# A Nanobody Against a Helix-Turn-Helix Protein: Anatomy of an Interface

## The two partners

The target was a helix-turn-helix protein from an unclassified *Pedobacter*, a member of a fold family best known for binding DNA. The binder was a nanobody, a single antibody domain that reads its target mainly through three loops, CDR1, CDR2 and CDR3. Residues are numbered sequentially along each chain shown.

Target sequence: MDAKRIVAGNVKKYRLALGLSLRKFATISDCELSQITRIENGEVNTTVNTIFKLANALGIKPAQLLEE

Starting nanobody: EVQLVESGGGLVQPGGSLRLSCAASGVTSSNNAMGWFRQAPGKGREFVATHLRTRSFSRTNYADSVKGRFTISRDNAGNSVYLQMNSLRAEDTAVYYCLFVETDEDDPGIVYEYWGQGTQVTVSS

Predicted structure:
Amino acid sequence: MDAKRIVAGNVKKYRLALGLSLRKFATISDCELSQITRIENGEVNTTVNTIFKLANALGIKPAQLLEE
Amino acid sequence: EVQLVESGGGLVQPGGSLRLSCAASGVTSSNNAMGWFRQAPGKGREFVATHLRTRSFSRTNYADSVKGRFTISRDNAGNSVYLQMNSLRAEDTAVYYCLFVETDEDDPGIVYEYWGQGTQVTVSS
């Protein structure tokens, strides 16, 4: 199981589903644009706190970012 | 490859109703999102509504401008999404596009984004 790939795909999928640009998503999640880019590319082990911030910005539950 | 077919657009008077349909074929994953975006003349494409679906959850989200007037729904037996549009206003005039987003079955880090061709909704007295 590749947790970084699962989070990457889910973050990108839900962001696209809501019509959010990377720049706007970084703003509403209070994350750096480069951090969002690296997360969506599967390059980082995202912290639990960051997962909650992203989920809140996407209007979903944190568990949905970890679901296969 | 996923293909999307929208239908149900048309001309209505303010206060009227329309129901849009979008049928997806070639779907490879049960973890996906379907939704609606719209583009008015001279404006960018904007979010209208989305239905997020995973094995454990489903969730709908709406743009503030359509909450209480539009309802997104989805056929559990098929890969179709619907947008019931009530209390239509002139500002709802736009081309409405269906969106389908899914992750690859083998590599969940790969995301596919598919758009329909659009269906025109015109609200005019």

Structures and outcomes alike were computed, not measured, so every statement about binding here is a prediction.

## The site

The nanobody sat across a mostly helical face of the target, with its CDR2 reaching the target's C-terminal tail. In CDR3, the binder's Asp107 formed a salt bridge with target Arg5, while Val101 and Val111 lay against target Lys13. In CDR2, Leu52 and Phe57 covered Tyr14 and Gln64, and a run of hydrogen bonds reached Glu67 and Glu68. CDR1 contributed Asn31, bonded to Lys13. Framework residues Phe47 and Asn61 rested on Leu18.

## The CDR3 tip over Arg5 and Ile6

The first design put leucine in place of Pro108. This CDR3 proline touched target Arg5 and Ile6. With the replacement made, the current lead was predicted to remain much the better binder, and it stood. Leu108 kept Ile6 and met Glu68 but lost Arg5, while two contacts elsewhere, from Asn31 and Thr54, also disappeared. Leucine is as greasy as proline, so the loss of Arg5 is a likelier cause than any change in polarity.

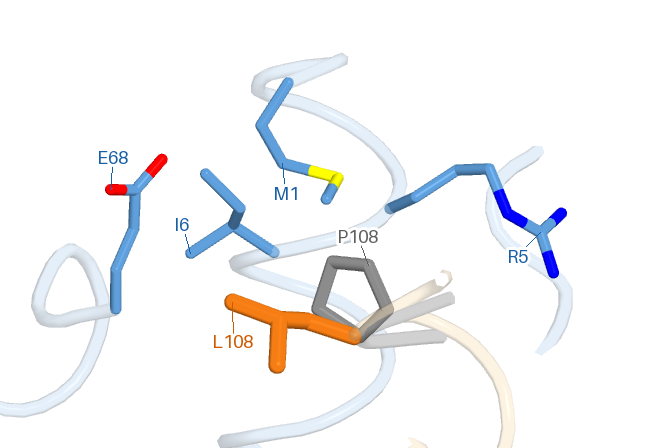
Leucine in place of Pro108 near target Arg5, Ile6 and Glu68, with the old side chain in gray, the new one in orange and the target's residues in blue. Here and below, any dashes link polar atoms that lie close in one sampled model; the discussion ignores those that don't recur across predictions.

## CDR2 along the C-terminal tail

The next design put glycine in place of Thr54, whose side chain hydrogen-bonded to target Glu67 and lay against it. In silico, affinity improved over the current lead, and Gly54 was carried forward. The glycine itself made only marginal contact with Glu67, but the neighboring Phe57 now also reached Tyr14. That added contact between two aromatic rings may have more than repaid the lost hydrogen bond.

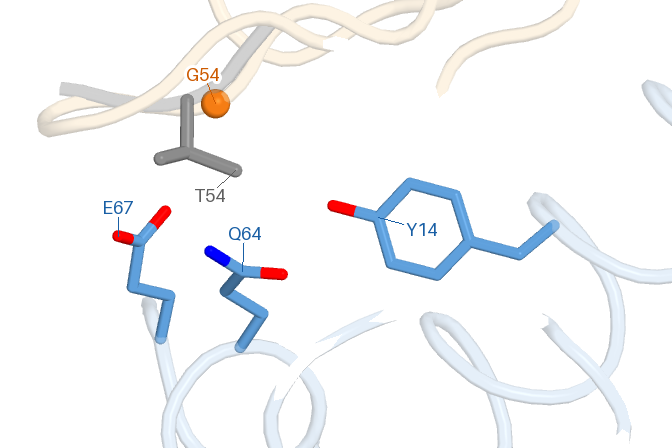
Glycine in place of Thr54, with target Tyr14, Gln64 and Glu67.

Then came leucine in place of Arg59. The arginine's side chain hydrogen-bonded to the backbone of target Gly59 and rested on the same residue. The replacement was thought to leave the binder about as able to bind the target, and the lead was kept as it was. Leu59 only grazed Gly59 and Ile60. The contacts do not explain why losing the hydrogen bond cost so little.

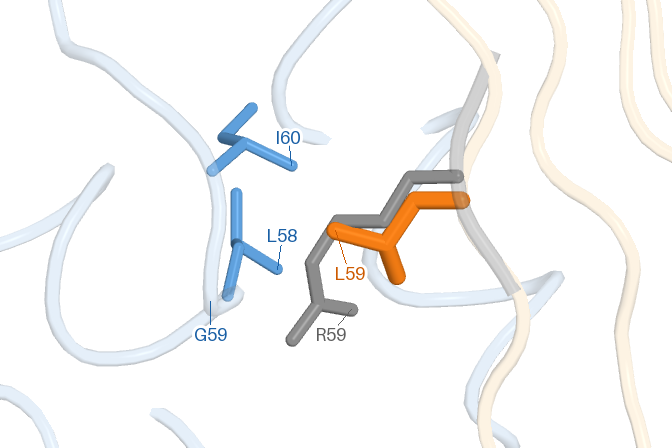
Leucine in place of Arg59, beside target Leu58, Gly59 and Ile60.

A paired design followed: glycine in place of Ser56 and tryptophan in place of Phe57. Ser56 hydrogen-bonded to Glu67 through its side chain, and Phe57 covered Tyr14, Gln64 and Glu67. With both replacements made, the current lead was predicted to be outperformed, and both were carried forward. Gly56 made no lasting contact, whereas Trp57 kept all of the phenylalanine's neighbors, added Ile60 and hydrogen-bonded to Glu67. The larger aromatic surface is a plausible source of the gain, though the pair was not separated.

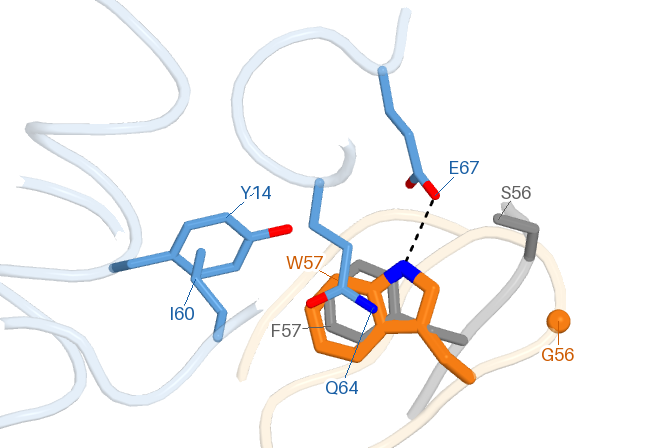
Glycine in place of Ser56 and tryptophan in place of Phe57, with target Tyr14, Ile60, Gln64 and Glu67.

## CDR1 and the middle of the site

The next design put valine in place of Asn31 and glutamate in place of Thr103. Asn31 hydrogen-bonded to Lys13 through its backbone, and to Lys13 and Tyr14 through its side chain; Thr103, in CDR3, sat against Gly9. Computed affinity fell far below that of the current lead, which was retained. The model offered no reliable placement for this variant, so its contacts cannot be read. Valine's side chain cannot form hydrogen bonds, which may have contributed, but the glutamate could equally be to blame.

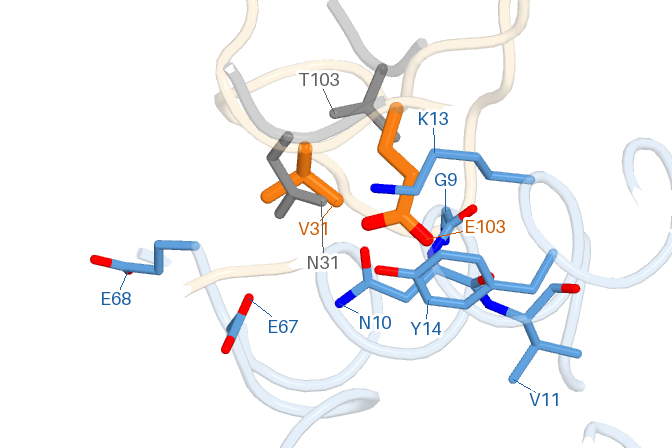
Valine in place of Asn31 and glutamate in place of Thr103, laid onto the earlier pose near target Gly9, Lys13 and Tyr14.

Threonine in place of Leu52 was then combined with phenylalanine in place of Glu113. Leu52 lay against Tyr14, while Glu113, at the end of CDR3, made only slight contact with Leu16. The pair was expected to leave the binder far less able to bind the target, and the lead did not change. Again no trustworthy pose emerged. Threonine is smaller and more polar than leucine, a poorer match for Tyr14's ring, but the effects of the two replacements cannot be told apart.

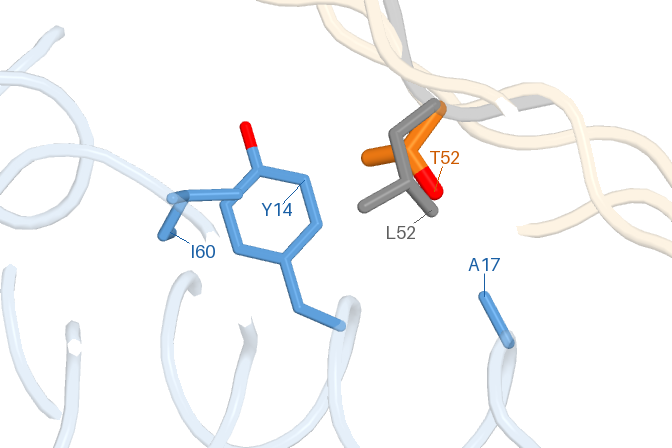
Threonine in place of Leu52, laid onto the earlier pose near target Tyr14, Ala17 and Ile60.

## The aromatic anchor of CDR2

Leucine in place of Trp57 tested the tryptophan alone, with its contacts to Tyr14, Ile60, Gln64 and Glu67 and its hydrogen bond to Glu67. With this replacement, the current lead was predicted to remain the better binder, and Trp57 stayed. Leu57 shifted to Lys61. Arg59 also moved beside Lys61, placing two positive charges close together, and gave up its hydrogen bond to the backbone of Gly59. The loss of the broad aromatic contact probably weighed most.

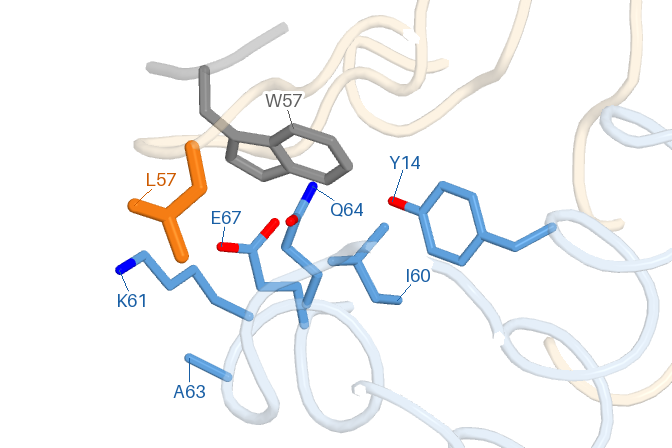
Leucine in place of Trp57, with target Tyr14, Ile60, Lys61, Gln64 and Glu67.

Methionine in place of Leu52 came together with leucine in place of Pro108. The first residue touched Tyr14, the second Arg5 and Ile6. Modelled affinity declined steeply relative to the current lead, which was kept. No dependable pose was found. Leucine at 108 had already been predicted to be very costly on its own, so this result says little about methionine at 52.

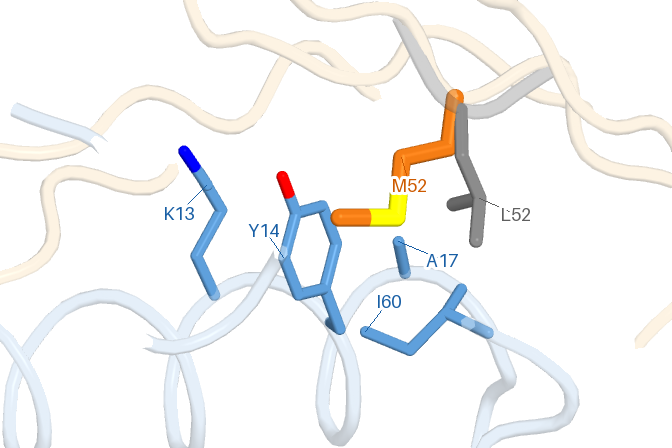
Methionine in place of Leu52, laid onto the earlier pose near target Lys13, Tyr14, Ala17 and Ile60.

## The margins of CDR3 and CDR2

Glutamine in place of Glu113 removed a negative charge from a residue that only brushed Leu16. The variant was thought to be about as able to bind the target as the current lead, which was not replaced. Gln113 made the same slight contact. With so little touching the target here, the charge probably mattered little.

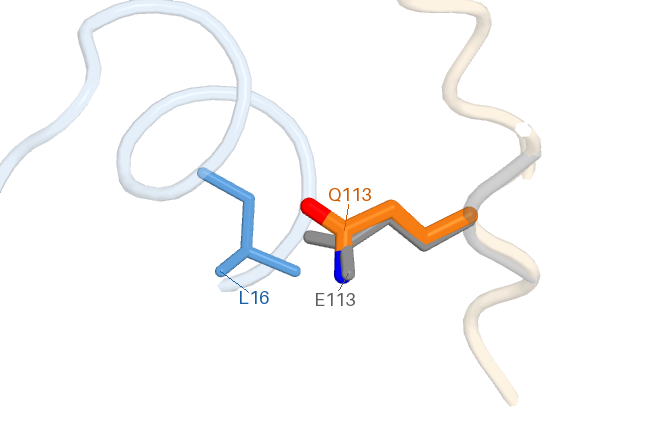
Glutamine in place of Glu113, beside target Leu16.

Aspartate in place of Gly54 returned a side chain to the spot near Glu67 that the glycine barely touched. The current lead was predicted to stay the better binder, and the glycine was kept. Asp54 hydrogen-bonded to Tyr14, and Arg55 formed a salt bridge with Glu67. Against this, the backbone hydrogen bond from Arg55 and the side-chain bond from Trp57, both to Glu67, were lost, as was Asn31's bond to Lys13. Repulsion between Asp54 and Glu67, both negative, is a likely cause.

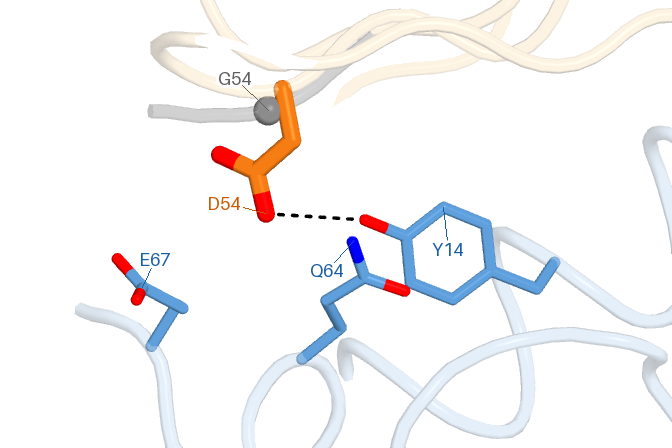
Aspartate in place of Gly54, with target Tyr14, Gln64 and Glu67.

## The base of CDR2 and the CDR3 valine

Tyrosine in place of Thr50 was paired with methionine in place of Gly54. Thr50's side chain hydrogen-bonded to the backbone of Ala17 and rested on Ala17 and Leu18; Gly54 hardly met Glu67. In silico, affinity dropped sharply below that of the current lead, which remained in place. No pose could be relied on. Tyrosine is much bulkier than threonine and may not have fitted, but the methionine's share is unknown.

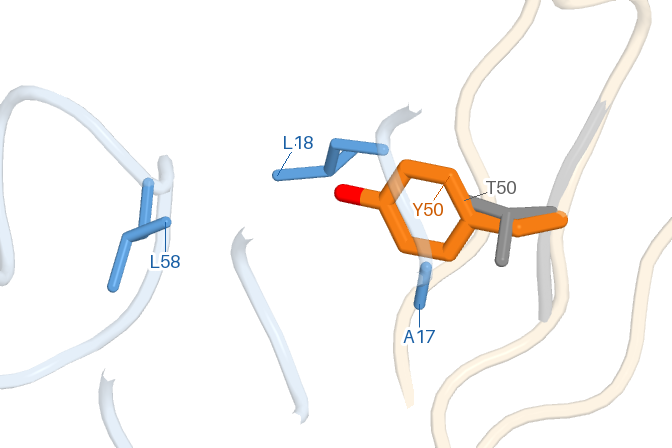
Tyrosine in place of Thr50, laid onto the earlier pose near target Ala17, Leu18 and Leu58.

Glutamine in place of Val101 changed a CDR3 side chain that lay against Lys13. It was thought to leave the binder much less able to bind the target, and the valine stayed. The model could not place the variant with any assurance. As this was a single replacement, the predicted loss belongs to it, perhaps because a polar side chain took the place of a greasy one.

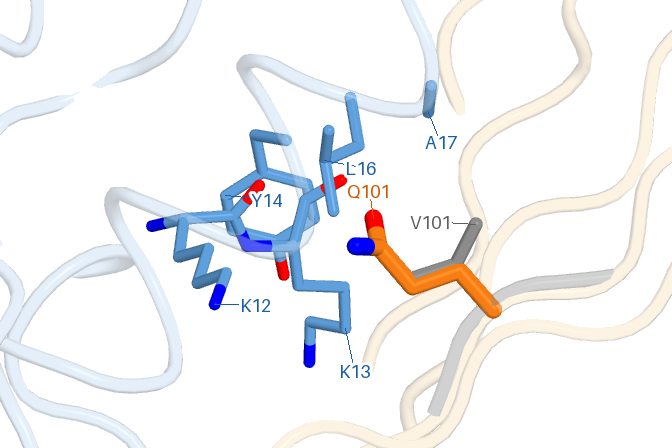
Glutamine in place of Val101, laid onto the earlier pose near target Lys13, Leu16 and Ala17.

## CDR2 and CDR1 revisited

Histidine in place of Arg55 was joined by tyrosine in place of Trp57. Arg55 bonded to Glu67 through its backbone and lay against it; Trp57 held its four neighbors. The current lead was predicted to remain the better binder and was retained. His55 kept the backbone bond, but Tyr57 touched only Lys61 and Gln64. New contacts from Asn31 to Glu68 and from Leu99 to Ala17 did not make up the difference. The smaller aromatic surface may be the reason, though the histidine was not tested alone.

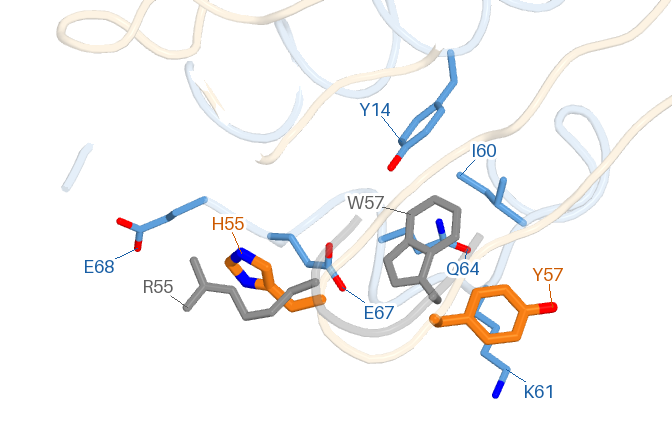
Histidine in place of Arg55 and tyrosine in place of Trp57, with target Tyr14, Ile60, Lys61, Gln64 and Glu67.

Serine in place of Asn31 was combined with leucine in place of Gly109. Asn31 bonded to Lys13 and Tyr14, and Gly109 shared a backbone-to-backbone hydrogen bond with Arg5. Computed affinity was on par with that of the current lead, which was left unaltered. Ser31 kept a side-chain bond to Lys13, while Leu109 lost the backbone bond but lay against Arg5 and Asn41. Serine's polarity may have preserved what mattered most at 31.

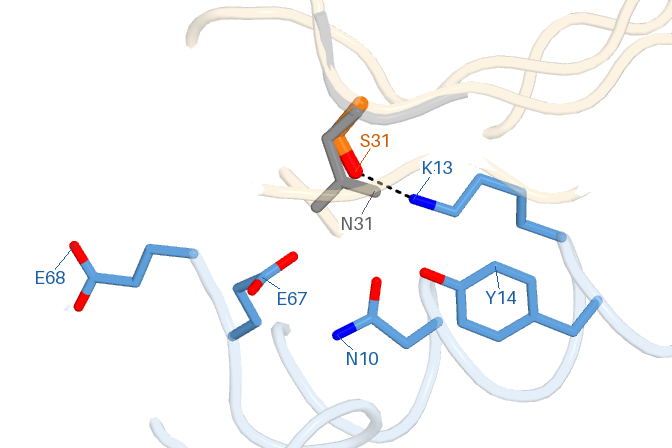
Serine in place of Asn31, with target Lys13, Tyr14 and Glu67.

## The floor of the interface

Methionine in place of Thr50 accompanied valine in place of Leu52, altering the contacts with Ala17, Leu18 and Tyr14. The pair was expected to leave the binder far less able to bind the target, and the lead stood. Met50 touched only Ala17, while Val52 still met Tyr14. Contacts were also lost from Arg55, Trp57 and Val111, despite small gains from Phe47 and Pro108. Methionine cannot replace threonine's hydroxyl hydrogen bond, a possible cause, but the two replacements remain entangled.

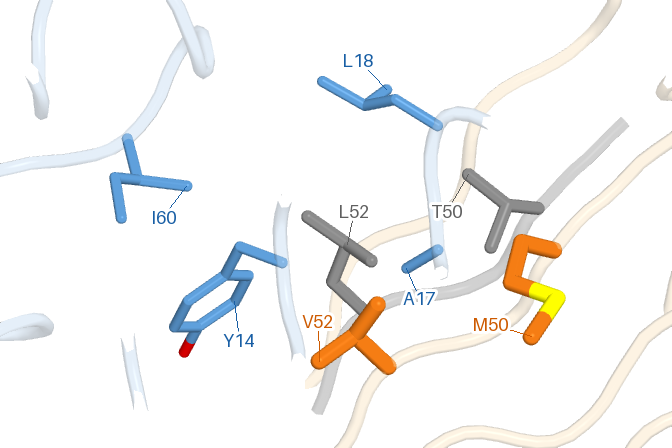
Methionine in place of Thr50 and valine in place of Leu52, with target Tyr14, Ala17, Leu18 and Ile60.

Isoleucine in place of Pro108 was paired with tyrosine in place of Gly109, both next to Arg5. The current lead was predicted to be much the better binder and was kept. No credible pose was available to explain the loss. Isoleucine, like leucine, is greasy, so hydrophobic character alone did not seem to satisfy position 108; the tyrosine may also have done harm.

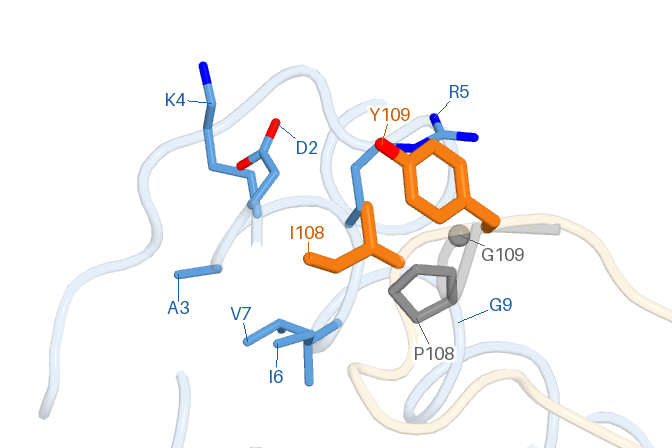
Isoleucine in place of Pro108 and tyrosine in place of Gly109, laid onto the earlier pose near target Arg5, Ile6 and Gly9.

Arginine in place of Thr50 came with glutamate in place of Pro108, putting a charge at each of two contact points. Modelled affinity fell far below that of the current lead, which did not change. The pose was too uncertain to interpret. Arginine is large and charged where threonine met Ala17 and Leu18, which may have hurt, but neither replacement can be singled out.

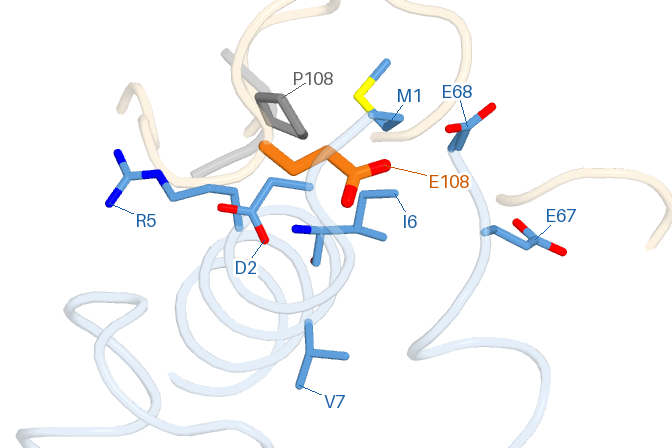
Glutamate in place of Pro108, laid onto the earlier pose near target Arg5, Ile6 and Glu68.

Glutamate in place of Val111 altered a CDR3 residue resting on Gly9, Lys12 and Lys13. It was thought to leave the binder much less able to bind the target, and the valine was retained. No firm pose resulted. Opposite charges might have been expected to help beside two lysines; the cost of putting a charged group in a greasy side chain's place may have outweighed that.

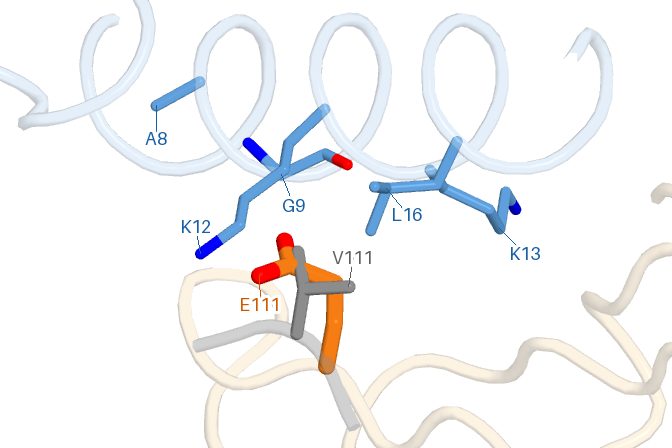
Glutamate in place of Val111, near target Gly9, Lys12 and Lys13.

## The finished interface

The best design overall carried three replacements: glycine for Thr54, glycine for Ser56 and tryptophan for Phe57. It was predicted to bind better than the starting nanobody.

Final nanobody: EVQLVESGGGLVQPGGSLRLSCAASGVTSSNNAMGWFRQAPGKGREFVATHLRGRGWSRTNYADSVKGRFTISRDNAGNSVYLQMNSLRAEDTAVYYCLFVETDEDDPGIVYEYWGQGTQVTVSS

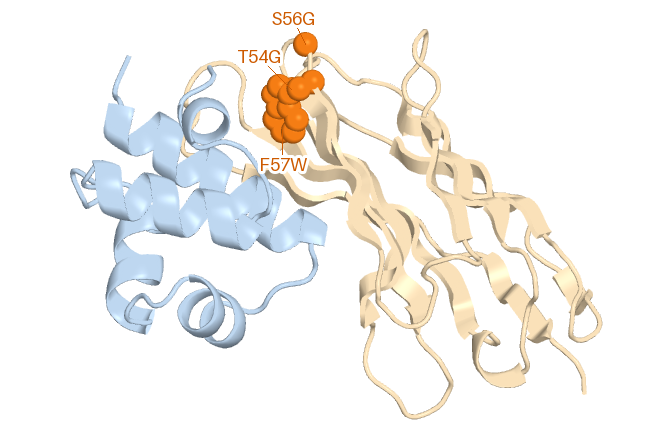
The whole final complex, with the target in pale blue, the binder in pale orange and the side chains that differ from the start as orange spheres.

## What this target wants from a binder

The predictions favor a broad aromatic side chain at binder position 57, spanning target Tyr14, Ile60, Gln64 and Glu67. Tryptophan was preferred to leucine in a direct test; its advantage over phenylalanine and tyrosine is less certain, because other residues changed too. Beside it, glycine suited position 54, and a negative charge there, close to Glu67, is best avoided.

In CDR3, the predictions favor valine at 101 and 111, against Lys13 and its neighbors, over the polar or charged side chains tried. Proline suited position 108, over Arg5 and Ile6: leucine alone was costly, and the designs with isoleucine or glutamate there also fared badly, though in company. Threonine at 50 and leucine at 52 look worth keeping, but every change to them came with a partner. At 31, a side chain able to hydrogen-bond to Lys13 seems wise, since serine was tolerated, albeit alongside a second change.

Positions 59 and 113 look more forgiving: leucine at the first and glutamine at the second made little predicted difference. They offer room for adjustment, while the aromatic anchor, the CDR3 valines and the proline deserve protection.